The starting design is a nanobody that sits against a short helix and the neighboring loops of its target, the nickel-type superoxide dismutase maturation protease from an Anaerolineales bacterium.

Target sequence: MKTARWLFPPLLVVFLLFMWGGWHKRELVLWAVGRRRRFRVVENSMLPTFREGDEVLVAVGEKRPFSPGDIVIAQHPLKEIKLIKRVDRVLADGRLFLLGDNPAESSDSRAFGPVVQQMIIGRVTGKF

Starting nanobody: EVQLVESGGGLVQAGGSLRLSCVASGITLSGRILAWYRQPPGNERDWVATIYGSKTLYADSVKGRFTVSRDNAKNTLYLQMNSLEPEDTATYYCWDEKKQIWGQGTLVTVSS

Predicted complex (target, then binder):
């Protein structure tokens, strides 16, 4: 009887880990030292970028200004809930116009105007 | 069928006041995020004000002059516009966030 033995091509495995691991290793270290918080997506306003049930890492306490294209966790200005949205633009006074990636299911700055940067909890840096 | 119908627009001199109404049918306005927008001639539609429960938000250009309110018994959204200026000239729309529907608009013209 012949058993198929799997072969590890060690150079390929090392290369794939090298290509995959740099970003993930940094984020895991930052999470371990408290520079990252984990949040679970509970809505579909960011489809297809994020789906309900996805978990994201969020950089908290960053001092750098937010830029268009950043994905942020923010406090909703009207409700006691948190939002995940993309920064569409930064206004001249530093306020952020937030949009969901799924406009059909997004309650965002189209409904409540731009938000002050103090409402931003942090910037999304990765997904699990 | 869901409809929003704005009314109360017209011609007013600078410094004057108008009250816009938005009557809803097919939906109940209570418990909804509702907004007023305006579209100046030849320009894009701009956000003006939003109401949710007792909370209100205003664009900087209208803060202190405009007041948004809701009468749940009449299923009607209001915009009280005071100290009107020529730059307030626009077609005003109400908007329901949940259904993402617009009214037909009501024209406000502010003359100098």
């Amino acid at each position: 009887m012949k058993t198929a033995r799997w072969l590890f091509p060690p150079l390929l495995v090392v290369f794939l880990l090298f290509m995959w691991g740099g970003w993930h290793k940094r984020e895991l270290v930052l999470w371990a030292v408290g520079r990252r918080r984990r949040f679970r997506v509970v809505e579909n306003s960011m489809l297809p970028t994020f789906r309900e049930g996805d978990e994201v890492l969020v950089a908290v306490g960053e001092k750098r200004p937010f830029s268009p294209g950043d994905i942020v966790i923010a406090q909703h200005p009207l409700k006691e809930i948190k939002l995940i949205k993309r920064v569409d633009r930064v206004l001249a006074d530093g306020r952020l116009f937030l949009l969901g990636d799924n406009p059909a299911e997004s309650s965002d700055s189209r409904a409540f105007g731009p938000v002050v940067q103090q409402m931003i909890i942090g910037r999304v840096t990765g997904k699990f | 069928e869901v409809q929003l119908v704005e009314s109360g627009g017209g011609l007013v001199q600078a410094g004057g006041s108008l009250r816009l109404s938005c009557v809803a049918s097919g939906i109940t306005l209570s418990g909804r995020i509702l907004a007023w927008y305006r579209q100046p001639p030849g320009n894009e539609r701009d956000w003006v004000a939003t109401i949710y429960g007792s909370k209100t938000l205003y664009a900087d250009s209208v803060k202190g002059r405009f007041t948004v309110s809701r009468d749940n018994a009449k299923n009607t959204l209001y915009l009280q516009m005071n100290s009107l200026e020529p730059e307030d000239t626009a077609t005003y729309y109400c908007w329901d966030e949940k259904k993402q529907i617009w009214g037909q608009g009501t024209l406000v013209t502010v003359s100098s």

Residues are numbered sequentially along each chain, not by an antibody scheme. The nanobody's I33 in CDR1 and Y52, K55 and L57 in CDR2 gather around L78, a leucine in a target loop. Along the target helix, framework residue Y37 hydrogen-bonds to the backbone of R110, framework W47 rests on F112 and the adjoining G113, and CDR2's T50 and CDR3's W95 both meet A111. Framework D60 adds a salt bridge to target R95.

All structures and binding effects here are computed, and confirming them would take experiments. Each design makes one substitution in the baseline, meaning the best design so far.

What does E97→V in CDR3 do? Prediction: The design is expected to be a much weaker binder. The glutamate only grazes target S107, yet with valine the nanobody has no reliably modelled placement. So faint a contact does not explain the loss, though a branched, nonpolar side chain may suit these polar surroundings poorly.

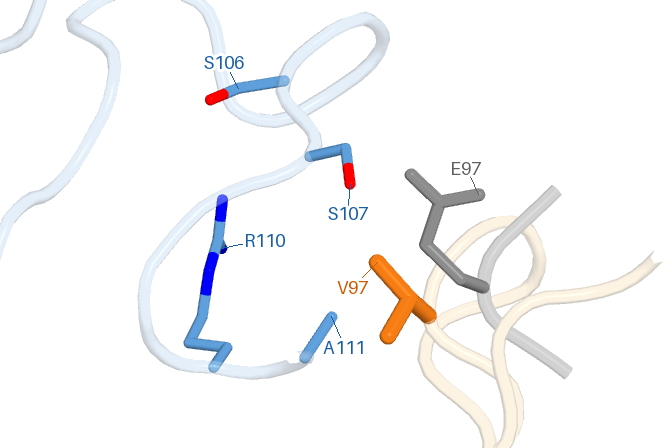
E97→V beside target S106, S107, R110 and A111, with the old side chain in gray, the new one in orange and target residues in blue. Throughout, dashed lines are the polar contacts of just the one model drawn; only those that persist from model to model count as bonds in the text.

How about K99→H, also in CDR3? Prediction: Binding is expected to stay about the same. Neither lysine nor histidine keeps a lasting contact with the target, so giving up the positive charge seems to matter little. The starting design remains the baseline.

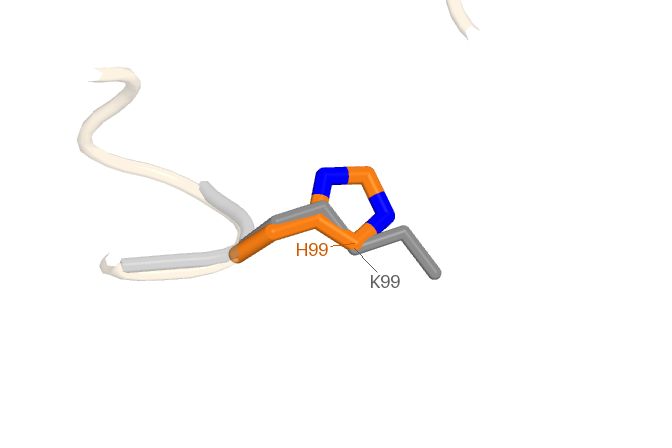
K99→H, with the old binder laid onto the new pose and no target residue near enough to draw.

What follows from Y52→E in CDR2? Prediction: A far weaker binder is expected. The tyrosine lies against target L78 and K79, whereas the glutamate design has no dependable binding arrangement. An acid might look like a good partner for that lysine, but it probably cannot replace a broad ring resting on hydrocarbon.

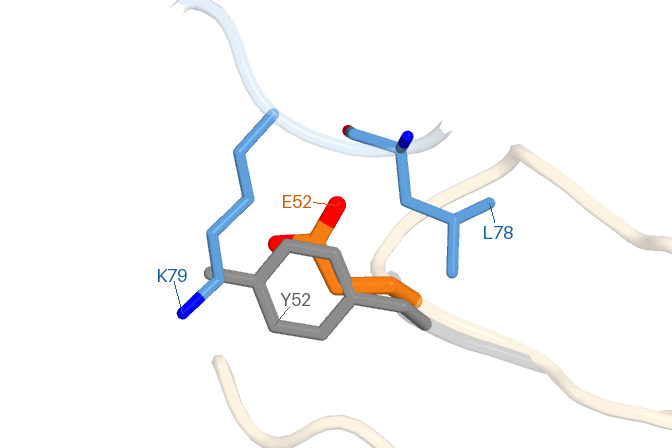
Y52→E next to target L78 and K79.

Does L57→V in CDR2 make a difference? Prediction: This should be a comparable binder in the computed picture, and the baseline stays. Valine touches target L78 and F112 just as leucine does. Nearby, binder T50 picks up a contact with target L78 while binder I33 loses one, suggesting that the cluster can adjust to a smaller hydrophobic side chain.

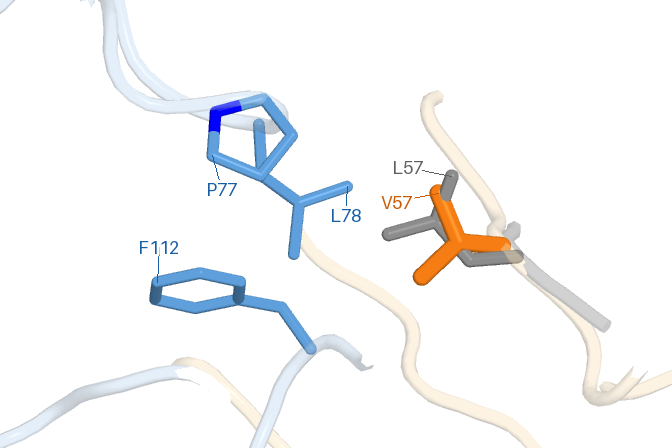
L57→V with target P77, L78 and F112.

And L57→W at the same position? Prediction: This one is expected to bind much more weakly. Leucine fits against target L78 and F112, but with tryptophan no trustworthy placement emerges. Since valine is tolerated, the likely problem is too little room for a rigid double ring.

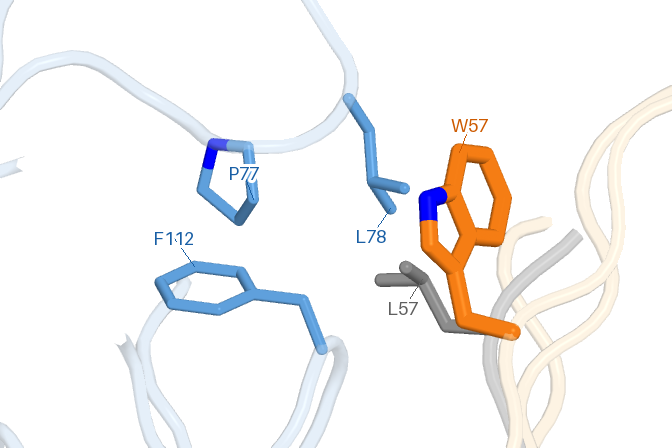
L57→W with target P77, L78 and F112.

What happens with E97→D in CDR3? Prediction: The design is expected to be a stronger binder, and it becomes the baseline. Where glutamate merely brushes target S107, aspartate hydrogen-bonds to it and sits against both that serine and target A111. The charge is the same, so the chain being one carbon shorter probably positions the carboxylate better.

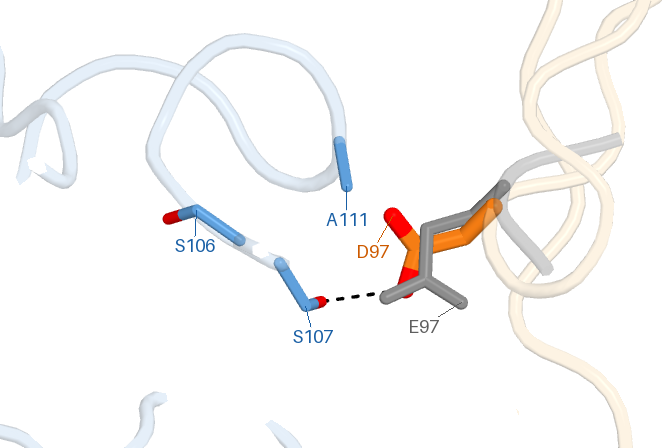
E97→D beside target S106, S107 and A111.

How does W95→Y in CDR3 fare? Prediction: A stronger binder is expected, so this substitution joins E97→D in the baseline. Tyrosine covers target A111 as tryptophan does, and binder Q100 gains a hydrogen bond to the backbone of target P103. The smaller ring may let CDR3 settle more favorably while preserving the aromatic contact.

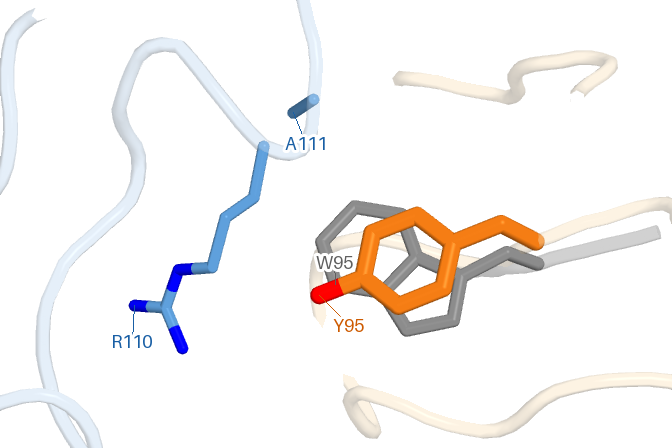
W95→Y next to target R110 and A111.

What about S54→D in CDR2? Prediction: Expected binding is essentially unchanged, and the substitution is not kept. Neither serine nor aspartate steadily engages the target, so the added charge apparently has no partner there.

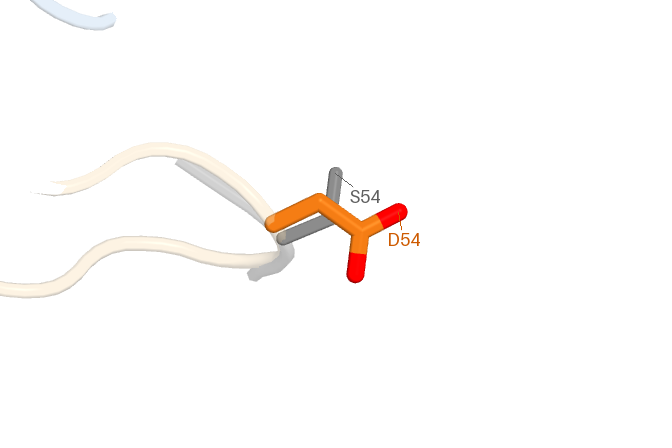
S54→D, with no target residue close enough to show.

Where does Y52→V lead? Prediction: It is expected to give a much weaker binder. Tyrosine spans target L78 and K79, while valine reaches only L78. Binder K55 also loses a hydrogen bond to that leucine's backbone, and binder T50 replaces binder I33 in touching it. Together with the glutamate result, this suggests that position 52 needs a ring's breadth as well as hydrophobic character.

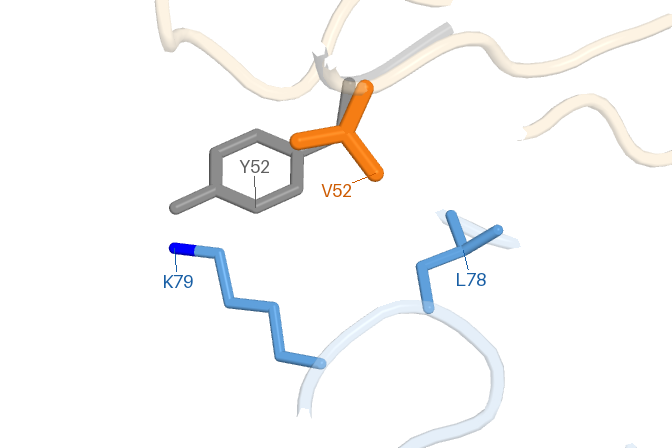
Y52→V next to target L78 and K79.

Does K98→R in CDR3 change anything? Prediction: The design is expected to be a similar binder, leaving the baseline as it is. One positive side chain replaces another, and neither has a persistent contact with the target.

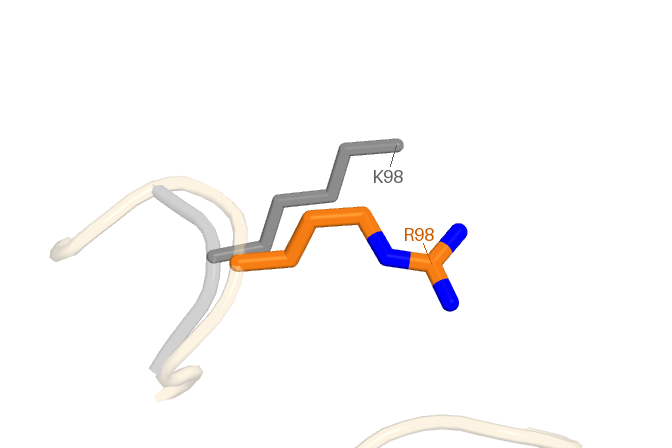
K98→R, with no target residue within drawing range.

What of K99→R, one residue along? Prediction: No real change in binding is expected, and lysine stays. Arginine, like lysine and histidine, finds no steady partner on the target, so this position appears to lie outside the working interface.

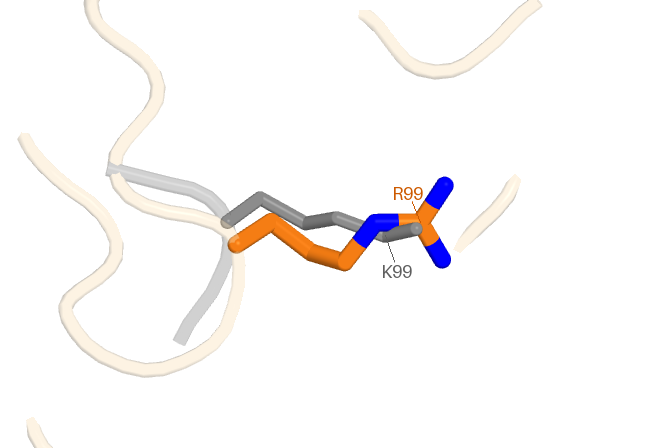
K99→R, with no target residue near enough to appear.

How does Y52→F compare? Prediction: It is expected to bind about as well as the baseline, which keeps its tyrosine. Phenylalanine lacks only the hydroxyl and preserves the contacts with target L78 and K79. Set beside valine and glutamate, it points to the aromatic ring as the useful part.

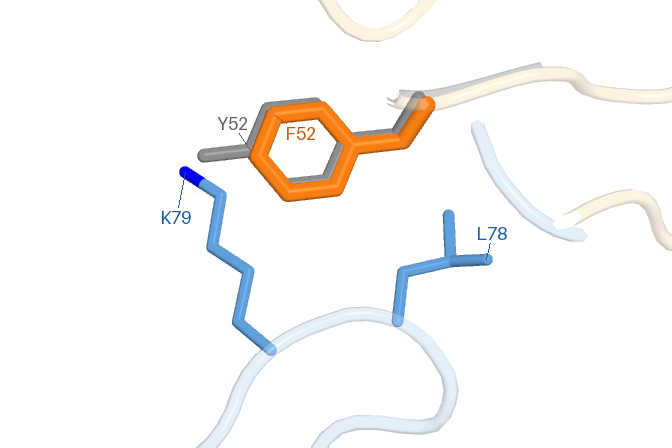
Y52→F next to target L78 and K79.

What is the effect of T50→Y in CDR2? Prediction: A much weaker binder is the expected result. In the baseline, threonine hydrogen-bonds to the backbone of target A111 and leans on target F112. With tyrosine the complex cannot be modelled with confidence, plausibly because the large ring crowds the target helix.

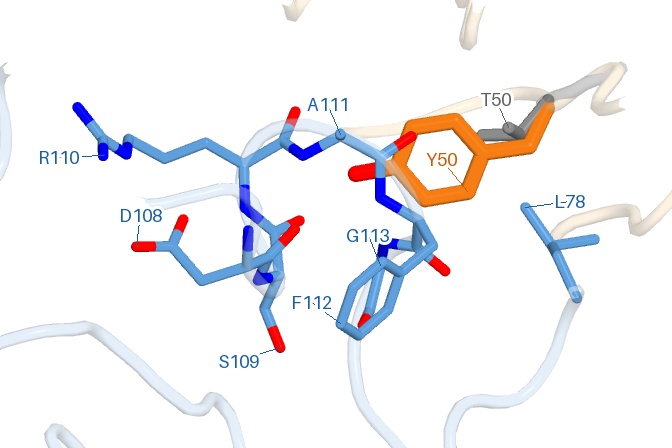
T50→Y laid onto the earlier design's pose, with target L78 and D108 through G113.

And what does T50→A do there? Prediction: The design is expected to be a stronger binder and takes over as the baseline. Alanine gives up threonine's hydrogen bond and only lightly touches target L78, A111 and F112. Binder W47 now hydrogen-bonds to the backbone of target A111, although binder K55 loses its bond to the backbone of target L78. A small side chain may let the helix nestle against the framework, which would also fit the tyrosine result. An existing hydrogen bond is not always worth preserving.

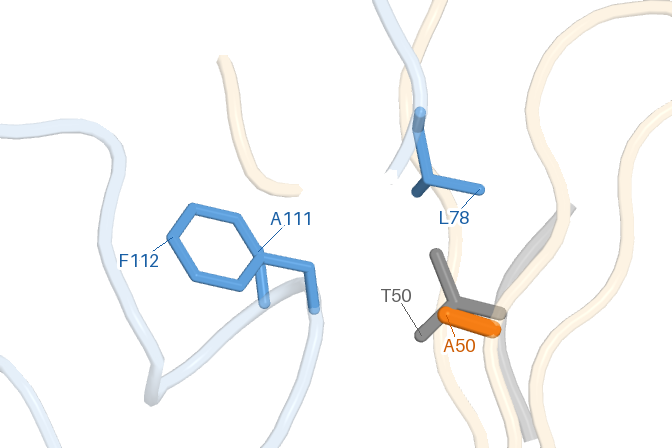
T50→A among target L78, A111 and F112.

What if D97→E restores the original CDR3 residue in this setting? Prediction: This is expected to be a weaker binder, so aspartate stays. Glutamate now makes the same hydrogen bond to target S107 and the same contacts with target S107 and A111. The losses lie elsewhere: binder I33 leaves target A111, and binder Q100 loses its hydrogen bond to the backbone of target S106. Accommodating the longer chain seems to disturb its neighbors.

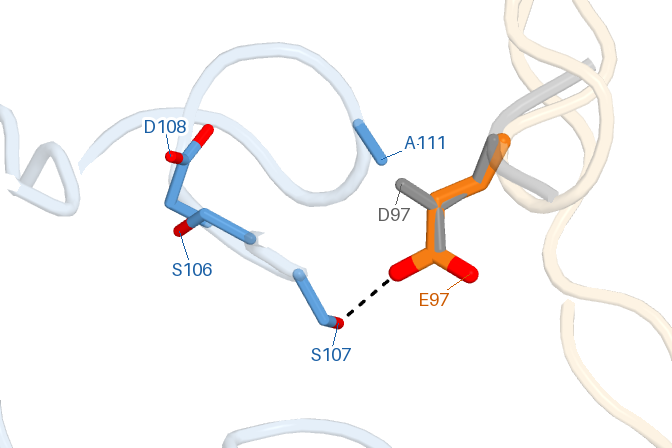
D97→E beside target S106, S107, D108 and A111.

How does I33→R in CDR1 turn out? Prediction: Binding is expected to be far weaker. Isoleucine touches target L78, K79 and A111, bridging loop and helix, and arginine trades all that for a hydrogen bond to target S107. Binder K55 also loses its salt bridge to target E80, while binder L57 and Y95 come away from target P77 and A111, respectively. A long, charged side chain probably disrupts this largely nonpolar cluster.

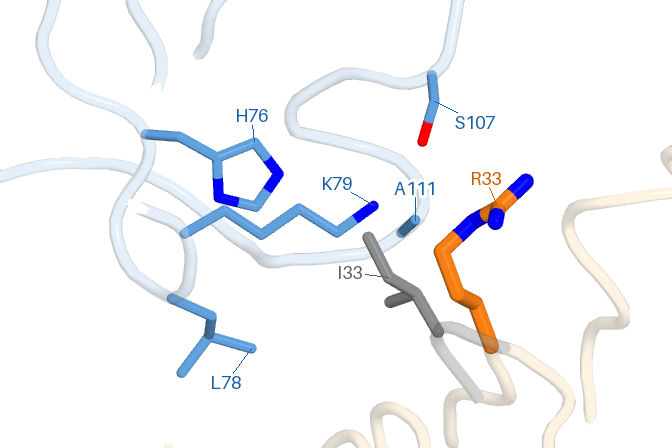
I33→R among target H76, L78, K79, S107 and A111.

What comes of Y95→V in CDR3? Prediction: The design is expected to be a much weaker binder. Tyrosine rests on target A111, but valine has no lasting hold on the target. Binder Y37 stops packing against target R110, and binder Q100 loses both its backbone hydrogen bond to target P103 and its contact with target A104. Both tryptophan and tyrosine reach the helix, so valine is probably too short to fill the space.

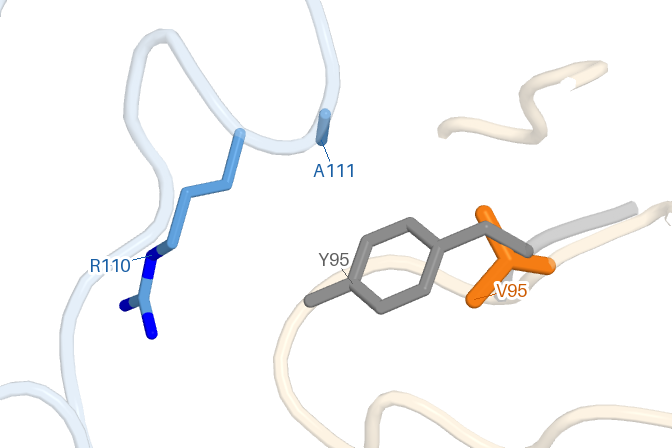
Y95→V next to target R110 and A111.

What does A35→Y in CDR1 bring? Prediction: A far weaker binder is expected, and alanine stays. Its methyl group just skims target A111, and the tyrosine design yields no convincing placement. A light contact need not mean spare room, and here a ring would likely intrude on the helix.

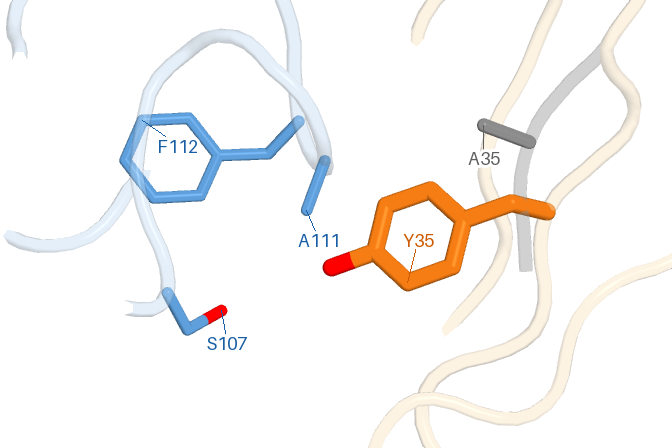
A35→Y with target S107, A111 and F112.

The best design overall carries T50→A + W95→Y + E97→D. It is expected to be a much stronger binder than the starting nanobody, and its interface is modelled with confidence.

Final nanobody: EVQLVESGGGLVQAGGSLRLSCVASGITLSGRILAWYRQPPGNERDWVAAIYGSKTLYADSVKGRFTVSRDNAKNTLYLQMNSLEPEDTATYYCYDDKKQIWGQGTLVTVSS

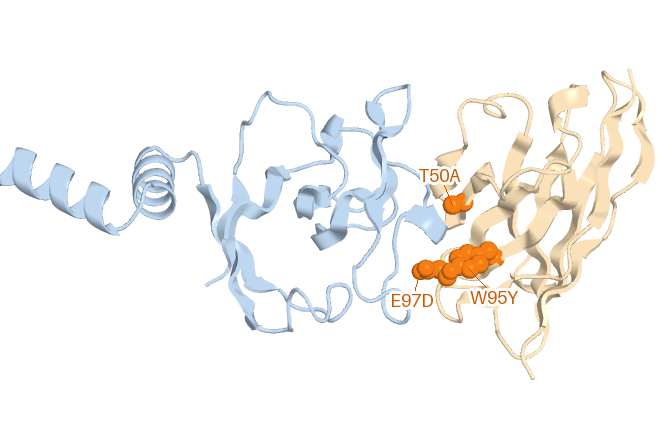
The whole final complex, with the target in pale blue, the binder in pale orange and the side chains that differ from the start as orange spheres.

The predictions favor a binder that holds both the target's L78 loop and its short helix. At the loop, that means a hydrophobic isoleucine at binder position 33, an aromatic tyrosine or phenylalanine at 52, and a modest aliphatic residue such as leucine or valine at 57. At the helix, they favor small alanines at binder positions 35 and 50, tyrosine over tryptophan at 95, and aspartate over glutamate at 97, facing target S107.

Around these, binder Y37, W47 and Q100 hydrogen-bond to the target backbone, and binder K55 and D60 form salt bridges with target E80 and R95, though no substitution tests their importance. Binder positions 54, 98 and 99 appear indifferent to the changes tried. The predictions argue against bulky rings at 35, 50 or 57, removing the ring at 52 or 95, arginine at 33, and valine in place of the acid at 97.